Mutations in a nanobody designed against a PilZ domain-containing protein

The binder, a nanobody, covered a patch of strands and loops on a PilZ domain-containing protein from Bacillaceae, where hydrophobic side chains lay beside a loop rich in charged residues. Nothing was measured in a laboratory: all structures were predicted, and each effect was judged from the computed interface.

Target sequence: MRFKRQEAFRYQFGQPLPCTFRIVRIDNKEIESDKGAAEIHDISPRGMRIKTSLDIPPRPRDIQIEVTFMLNDVEFSFIGTLVWQRKTTGDYYYGLQLLLSFQQEEILIREIKRYAVLHNSRQRP

Starting binder sequence: EVKLVESGGGLVQPGGSLRLSCAASGRTISPFYMGWYRQTPGKQRDLVAGINSRGSTIYGDSVKGRFTISRDNTKNTVYLQMNSLKPEDTAVYYCAAERYELSTGRWYEYWGQGTQVTVSS

Folding the sequences together gives this model.
């Protein structure tokens, strides 16, 4: 039995979740890059906000990254597009627009709900 | 630093075949995106074929089905098998190795000096 999906909720981590990422595409060109470290501050099926010390300007180039992280001992690897950058003292925040398959979205939502119960984090309605 | 040396070019009749090799030295090519490009005088270099570190390939429209790119990381070499060659394939062929480094924001791009391929009766 499947419940109707009502909008994607955005979950804010009380303690940011570690992740790694690599650049996989710049404009129309597939590329190879090393991995960078970041922290996920919030996430939904449509996007995430991450923090890293690495400067990756999302303009004028169209940059796609692959983000890998563990949530409840489940490994996720998502492709996302950098849509904005905000500089802070010594660090940068990035907004990513995610393109999840239906299956990826189902698993992600399930694991976020489990995580929230275990960690008593508040979820915005 | 990566040094690339192409070989295997030459004169061939239409319909013939050639195999180009790109031998790399200095560093292993295993983490690099490898590509073959070609250029005729007065024109920009065109992508012929590319292969990423995991073996996934892409091809220019004019060579699909006729050319095959491959890599042998143990020999630090990239190949381009060219079959059913046509006069319009005549060009200087270049091998390239590319990688982006996140920590410095630096793009690494290495090119060979090229090998001539001529398809003519």
């Amino acid at each position: 039995m499947r419940f109707k999906r009502q909008e994607a909720f955005r979950y804010q981590f009380g303690q940011p979740l570690p992740c790694t990422f690599r650049i996989v595409r710049i404009d129309n060109k597939e590329i190879e890059s090393d991995k960078g470290a970041a922290e996920i501050h919030d996430i939904s099926p449509r996007g995430m906000r991450i923090k890293t010390s690495l400067d990756i300007p999302p303009r004028p180039r169209d940059i796609q990254i692959e983000v890998t992280f563990m949530l409840n001992d489940v490994e996720f690897s998502f492709i996302g597009t950098l849509v904005w950058q905000r500089k802070t003292t010594g660090d940068y925040y990035y907004g990513l627009q995610l393109l999840l398959s239906f299956q990826q979205e189902e698993i992600l939502i399930r694991e976020i709900k489990r995580y929230a119960v275990l960690h008593n984090s508040r979820q915005r309605p | 630093e990566v040094k690339l040396v192409e070989s295997g070019g030459g004169l061939v009749q239409p319909g013939g075949s050639l195999r180009l090799s790109c031998a790399a030295s200095g560093r292993t090519i295993s983490p690099f995106y490898m590509g073959w490009y070609r250029q005729t005088p007065g024109k920009q270099r065109d992508l012929v074929a590319g292969i990423n570190s995991r073996g996934s390939t892409i091809y220019g429209d004019s060579v699909k089905g006729r050319f095959t790119i491959s890599r042998d990381n143990t020999k630090n070499t990239v190949y381009l098998q060219m079959n059913s060659l046509k006069p319009e394939d005549t060009a200087v062929y270049y091998c390239a190795a590319e990688r982006y480094e996140l920590s410095t924001g630096r793009w690494y791009e290495y090119w060979g000096q090229g090998t001539q391929v001529t398809v003519s009766s």

Residues were numbered sequentially along each chain, without an antibody numbering scheme. The starting binder met the target mainly through its second and third complementarity-determining loops, CDR2 and CDR3. Each mutant was made from, and compared with, the best design up to that point, called the parent.

Mutant 1. With L102R and W107F in CDR3, the binder was predicted to bind far less tightly. In the parent, Leu102 lay against target Phe21, Ile23, Asp34, Lys35 and Ile56, and Trp107 against target Ile31. The mutant could not be placed reliably. A charge among hydrophobic residues may have been costly, but the two mutations were not separated.

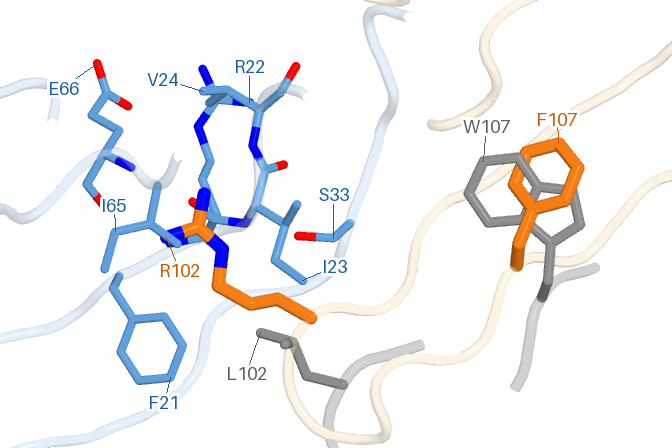
L102R and W107F laid onto the parent's pose, with old side chains gray, new ones orange and target residues, including Phe21, Ile23 and Ser33, blue. Throughout, dashed lines are the polar contacts of just the one model drawn; the text follows the consensus of the predictions, so the two can differ.

Mutant 2. Predicted binding with L102F worsened sharply. Besides its packing, the parent's Leu102 made a backbone hydrogen bond to target Asp34, whereas the mutant gave no dependable arrangement. Since phenylalanine is also hydrophobic, the result suggested that size and shape mattered here too.

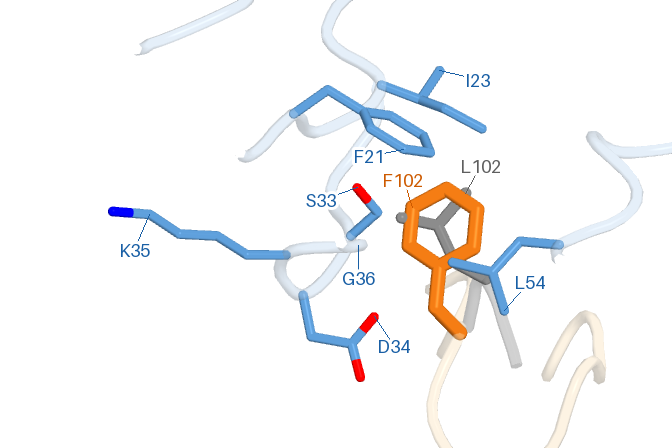
L102F with target Phe21, Ile23, Asp34, Lys35 and Leu54.

Mutant 3. The CDR3 pair Y100T and E101K amounted to a large downgrade in predicted binding. The parent's Tyr100 rested on target Ile23, Ile31 and Ser33, and its backbone hydrogen-bonded to that of target Glu32. Binder Glu101 sat near the like charge of target Asp34. Lysine might have eased that repulsion, but the mutant's position was uncertain and neither mutation could be judged alone.

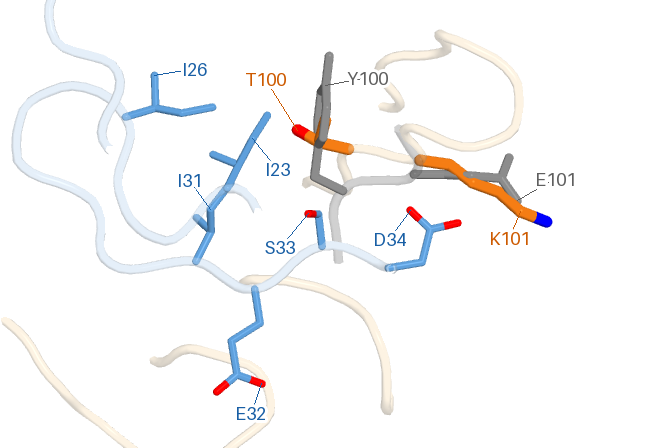
Y100T and E101K with target Ile23, Ile31, Glu32 and Asp34.

Mutant 4. For binding to the target, P31K in CDR1 and N52K in CDR2 were together predicted to be neutral. Binder residue 31 only grazed target Glu32 in either form. Lys52 replaced the hydrogen bond from Asn52 to target Glu30 with a salt bridge, and binder Arg54 gained another with target Glu66. These pairs may have added little because water competes for charged groups. Neither mutation was kept.

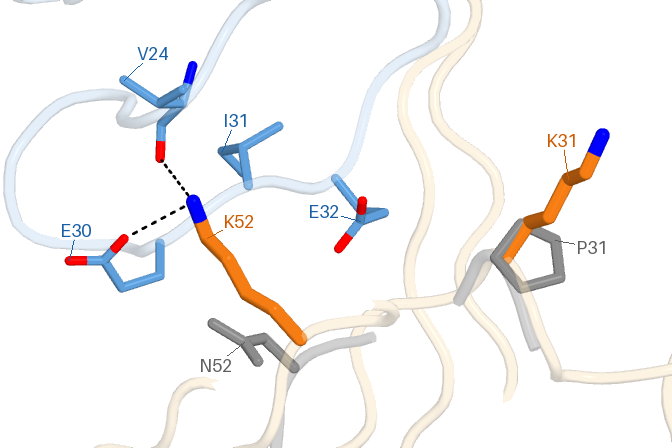
P31K and N52K with target Val24, Glu30, Ile31 and Glu32.

Mutant 5. With Y100N, the modelled association of binder and target deteriorated greatly, and no trustworthy complex emerged. The small, polar asparagine probably could not replace the aromatic ring that had covered target Ile23 and Ile31. The same reasoning would apply to the threonine in mutant 3.

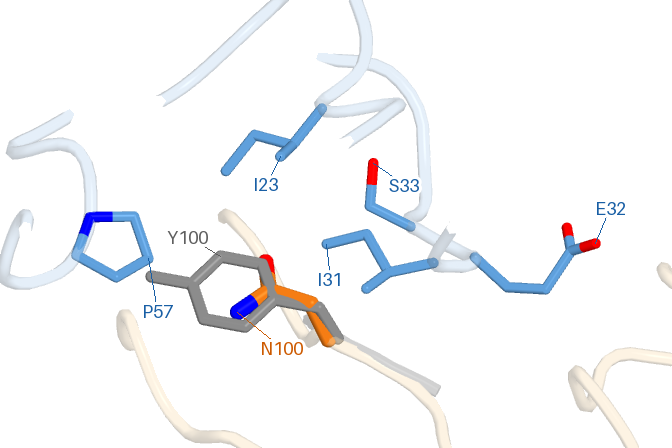
Y100N with target Ile23, Ile31, Glu32, Ser33 and Pro57.

Mutant 6. With S103A in CDR3, the binder was predicted to bind about as tightly as the parent. Serine and alanine both made only glancing contact with target Asp34 and Leu54, so the hydroxyl group seemed dispensable. The parent was retained.

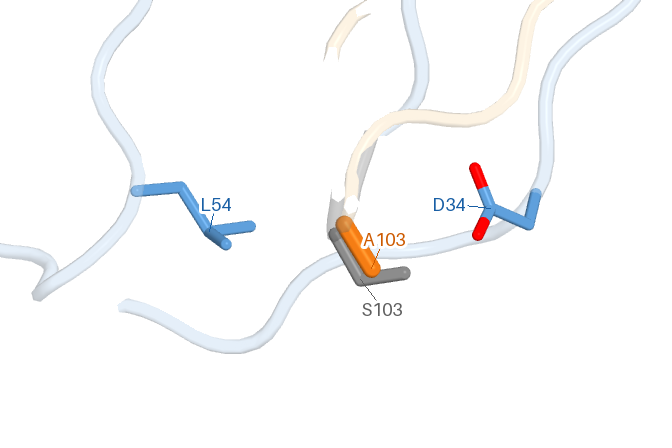
S103A with target Asp34 and Leu54.

Mutant 7. Computed binding with R99V in CDR3 worsened. The parent's Arg99 merely brushed target Glu32, Ser33 and Asp34, and the mutant could not be positioned with confidence. Direct contacts did not explain the loss.

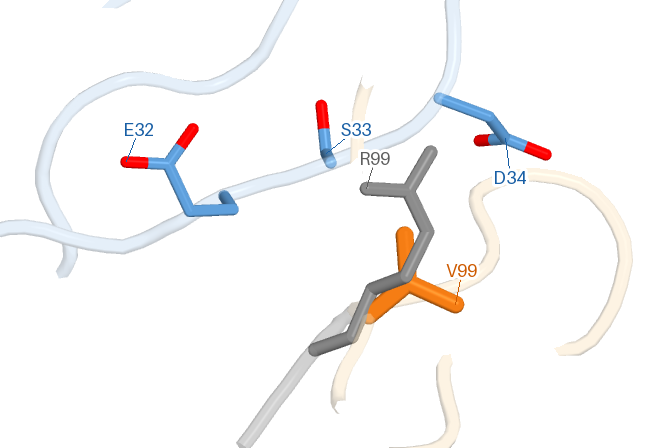
R99V with target Glu32, Ser33 and Asp34.

Mutant 8. Together, E98F and S103A in CDR3 were an upgrade to predicted binding. Binder Glu98 had formed a salt bridge with target Lys29, whereas Phe98 packed against both Lys29 and Ile31. Binder Ala103 gained a backbone hydrogen bond to target Asp34. Elsewhere in the binder, Tyr33 came to rest on target Ile31, and Tyr100 exchanged target Ser33 for Ile26. Because S103A alone had been neutral, the gain probably came from the added hydrophobic surface at position 98, although a joint effect remained possible. Both mutations were carried forward.

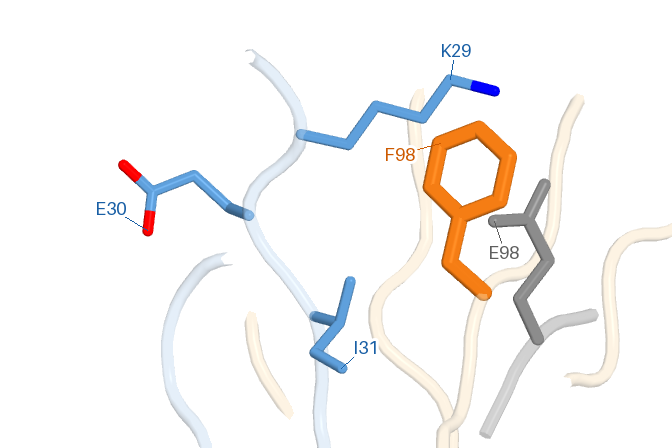
E98F with target Lys29, Glu30 and Ile31.

Mutant 9. For binding to the target, F32Y in CDR1 was computed to be neutral. Either ring made only marginal contact with target Glu32, and the added hydroxyl found no new partner on the target. The mutation was not kept.

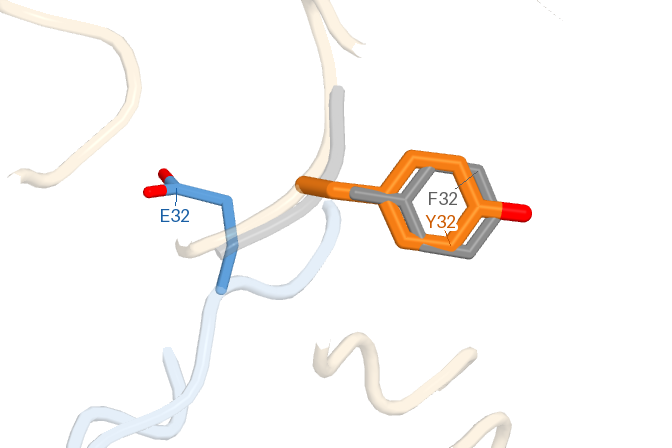
F32Y with target Glu32.

Mutant 10. With F98L, the predicted association with the target improved. Leu98 preserved the packing against target Lys29 and Ile31 and added a hydrogen bond between its backbone and that of target Glu32. The smaller hydrophobic side chain may have let the two backbones settle closer together. This mutant became the parent.

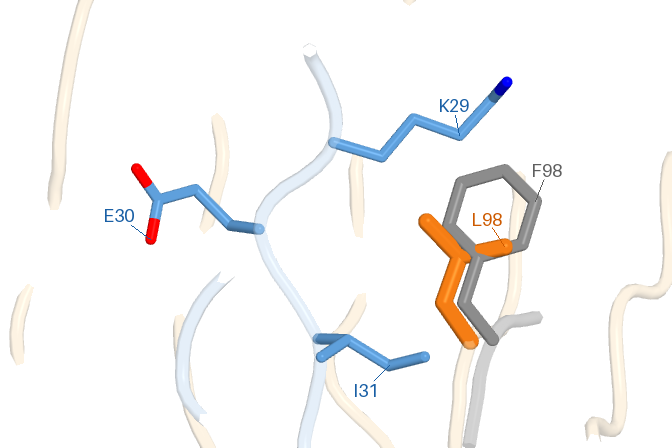
F98L with target Lys29, Glu30 and Ile31.

Mutant 11. With R99N, the binder was expected to bind far less tightly, and its placement was unreliable. As in mutant 7, the slight contacts of Arg99 did not account for the result. Arginine may have supported the shape of CDR3 or complemented the acidic target Glu32 and Asp34 from a distance, in a way that neither valine nor asparagine could.

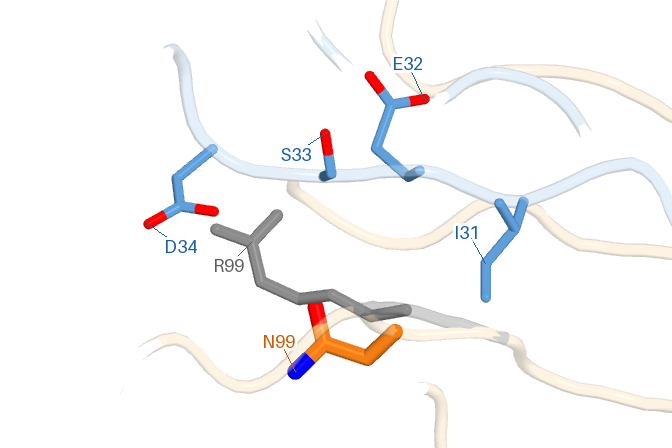
R99N laid onto the parent's pose, with target Ile31, Glu32, Ser33 and Asp34.

Mutant 12. Modelled binding with L102S worsened severely. In this parent, Leu102 nestled among target Phe21, Ile23, Asp34, Lys35, Leu54 and Ile56. The mutant yielded no well-defined complex, and serine was presumably too small and polar to fill that largely hydrophobic site.

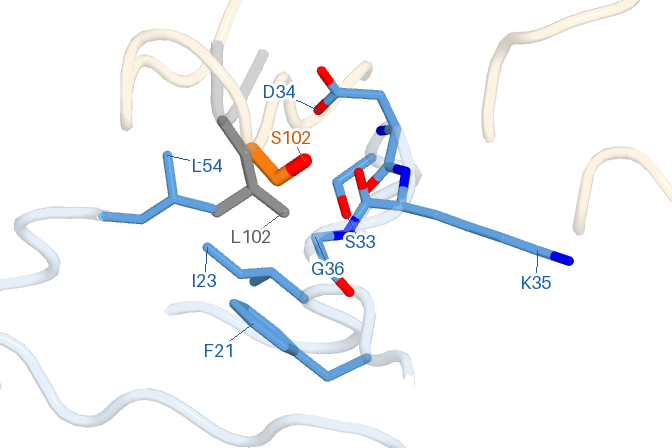
L102S laid onto the parent's pose, with target Phe21, Ile23, Asp34, Lys35 and Leu54.

Mutant 13. W107V in CDR3 represented an upgrade to computed binding. Trp107 had lain against target Ile26 and Ile31, while Val107 contacted target Arg61 instead. Binder Ile58 gained packing against target Glu30, and binder Ala103 lost its backbone hydrogen bond to target Asp34. Removing the bulky ring may have let the binder seat more comfortably, though these exchanges gave no clear explanation. The mutation was carried forward.

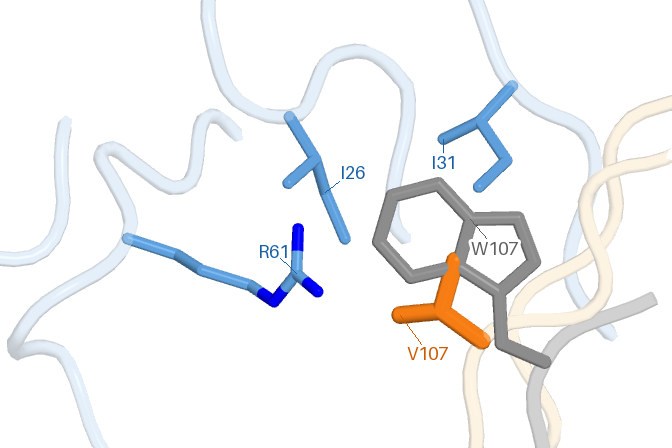
W107V with target Ile26, Ile31 and Arg61.

Mutant 14. For binding to the target, L102Y was predicted to be highly detrimental. The binder shifted, and Tyr102 lay against target Trp84 instead of the site around Phe21, Ile23 and Leu54. Binder Leu98 lost its packing with target Lys29 and its backbone bond to Glu32, and binder Val107 left target Arg61. Like phenylalanine, tyrosine seemed too bulky for the space that leucine had occupied.

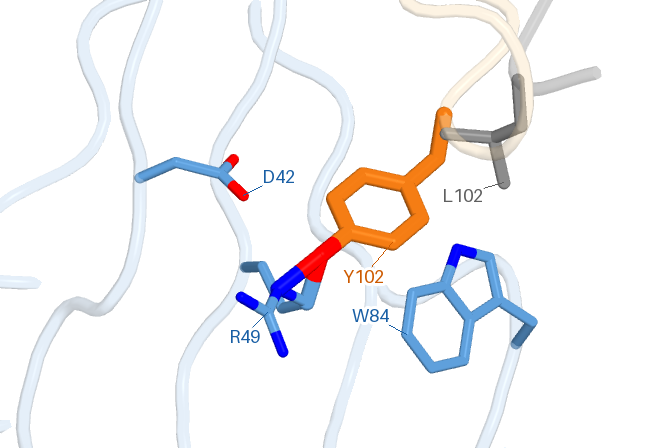
L102Y with the parent laid onto the mutant's pose, beside target Asp42, Arg49 and Trp84.

Mutant 15. With L102T, the computed association deteriorated steeply. Thr102 kept the backbone hydrogen bond and packing with target Asp34 and added another hydrogen bond to it, but no longer packed against target Phe21, Ile23, Lys35 or Leu54. The binder moved, and its Glu109 lost a salt bridge with target Lys29. The added polar contact apparently could not compensate for the hydrophobic packing of leucine.

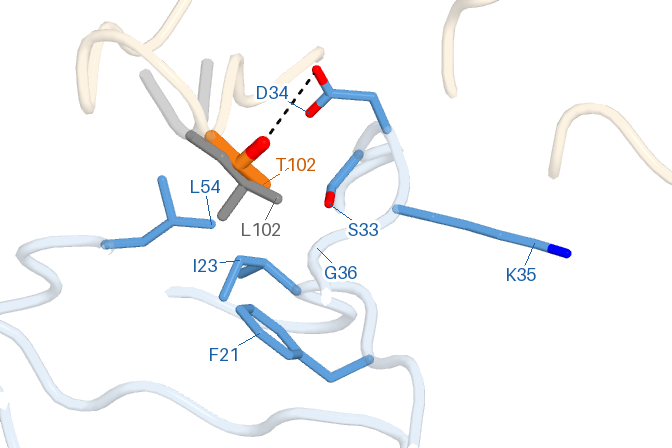
L102T with target Phe21, Ile23, Asp34, Lys35 and Leu54.

Mutant 16. With L98P, the binder was predicted to bind far less tightly, and no credible placement was obtained. The parent's Leu98 had packed against target Lys29 and Ile31 and paired with the backbone of Glu32. Proline lacks an amide hydrogen and restricts backbone geometry, either of which could have disrupted that pairing or the start of CDR3.

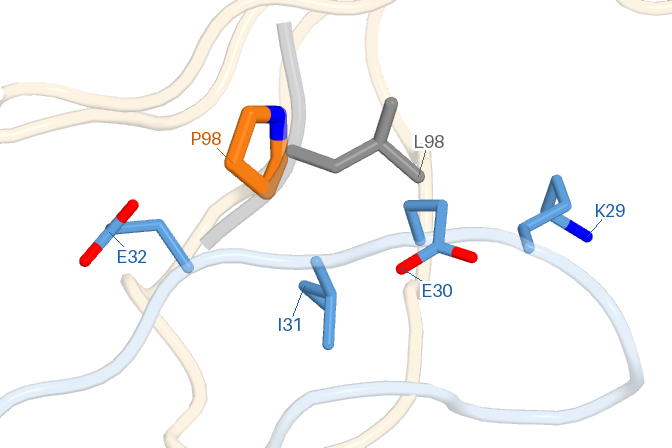
L98P laid onto the parent's pose, with target Lys29, Glu30, Ile31 and Glu32.

The best design overall was mutant 13, which differed from the start by E98L, S103A and W107V. Its predicted binding was far better than that of the starting binder, and its interface was modelled with confidence.

Final binder sequence: EVKLVESGGGLVQPGGSLRLSCAASGRTISPFYMGWYRQTPGKQRDLVAGINSRGSTIYGDSVKGRFTISRDNTKNTVYLQMNSLKPEDTAVYYCAALRYELATGRVYEYWGQGTQVTVSS

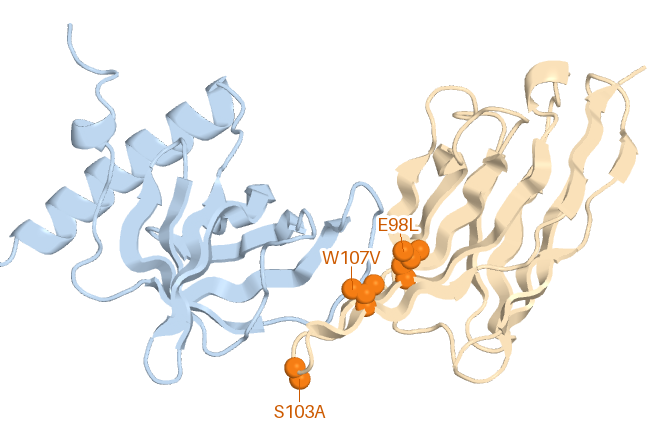
The whole final complex, with the target pale blue, the binder pale orange and the side chains changed by E98L, S103A and W107V as orange spheres.

For this target, the predictions favored a CDR3 that paired with the backbone of target Glu32 through binder positions 98 and 100 while covering the neighboring hydrophobic residues. At binder position 98, leucine ranked above phenylalanine, and phenylalanine, accompanied by S103A, above glutamate. Tyrosine was preferred at 100, against target Ile23, Ile26 and Ile31, and leucine at 102, against target Phe21, Ile23 and Leu54. Arginine was favored at 99 despite its sparse contacts, and valine over tryptophan at 107. Around this core, binder Tyr33, Ser53, Ile58 and Glu109 engaged the target loop from Lys29 to Glu32, while the mutations tried at binder positions 31, 32, 52 and 103 showed no clear effect of their own. The predictions argued against proline at 98, replacing the arginine at 99, small polar residues at 100, and aromatic, small polar or probably charged residues at 102.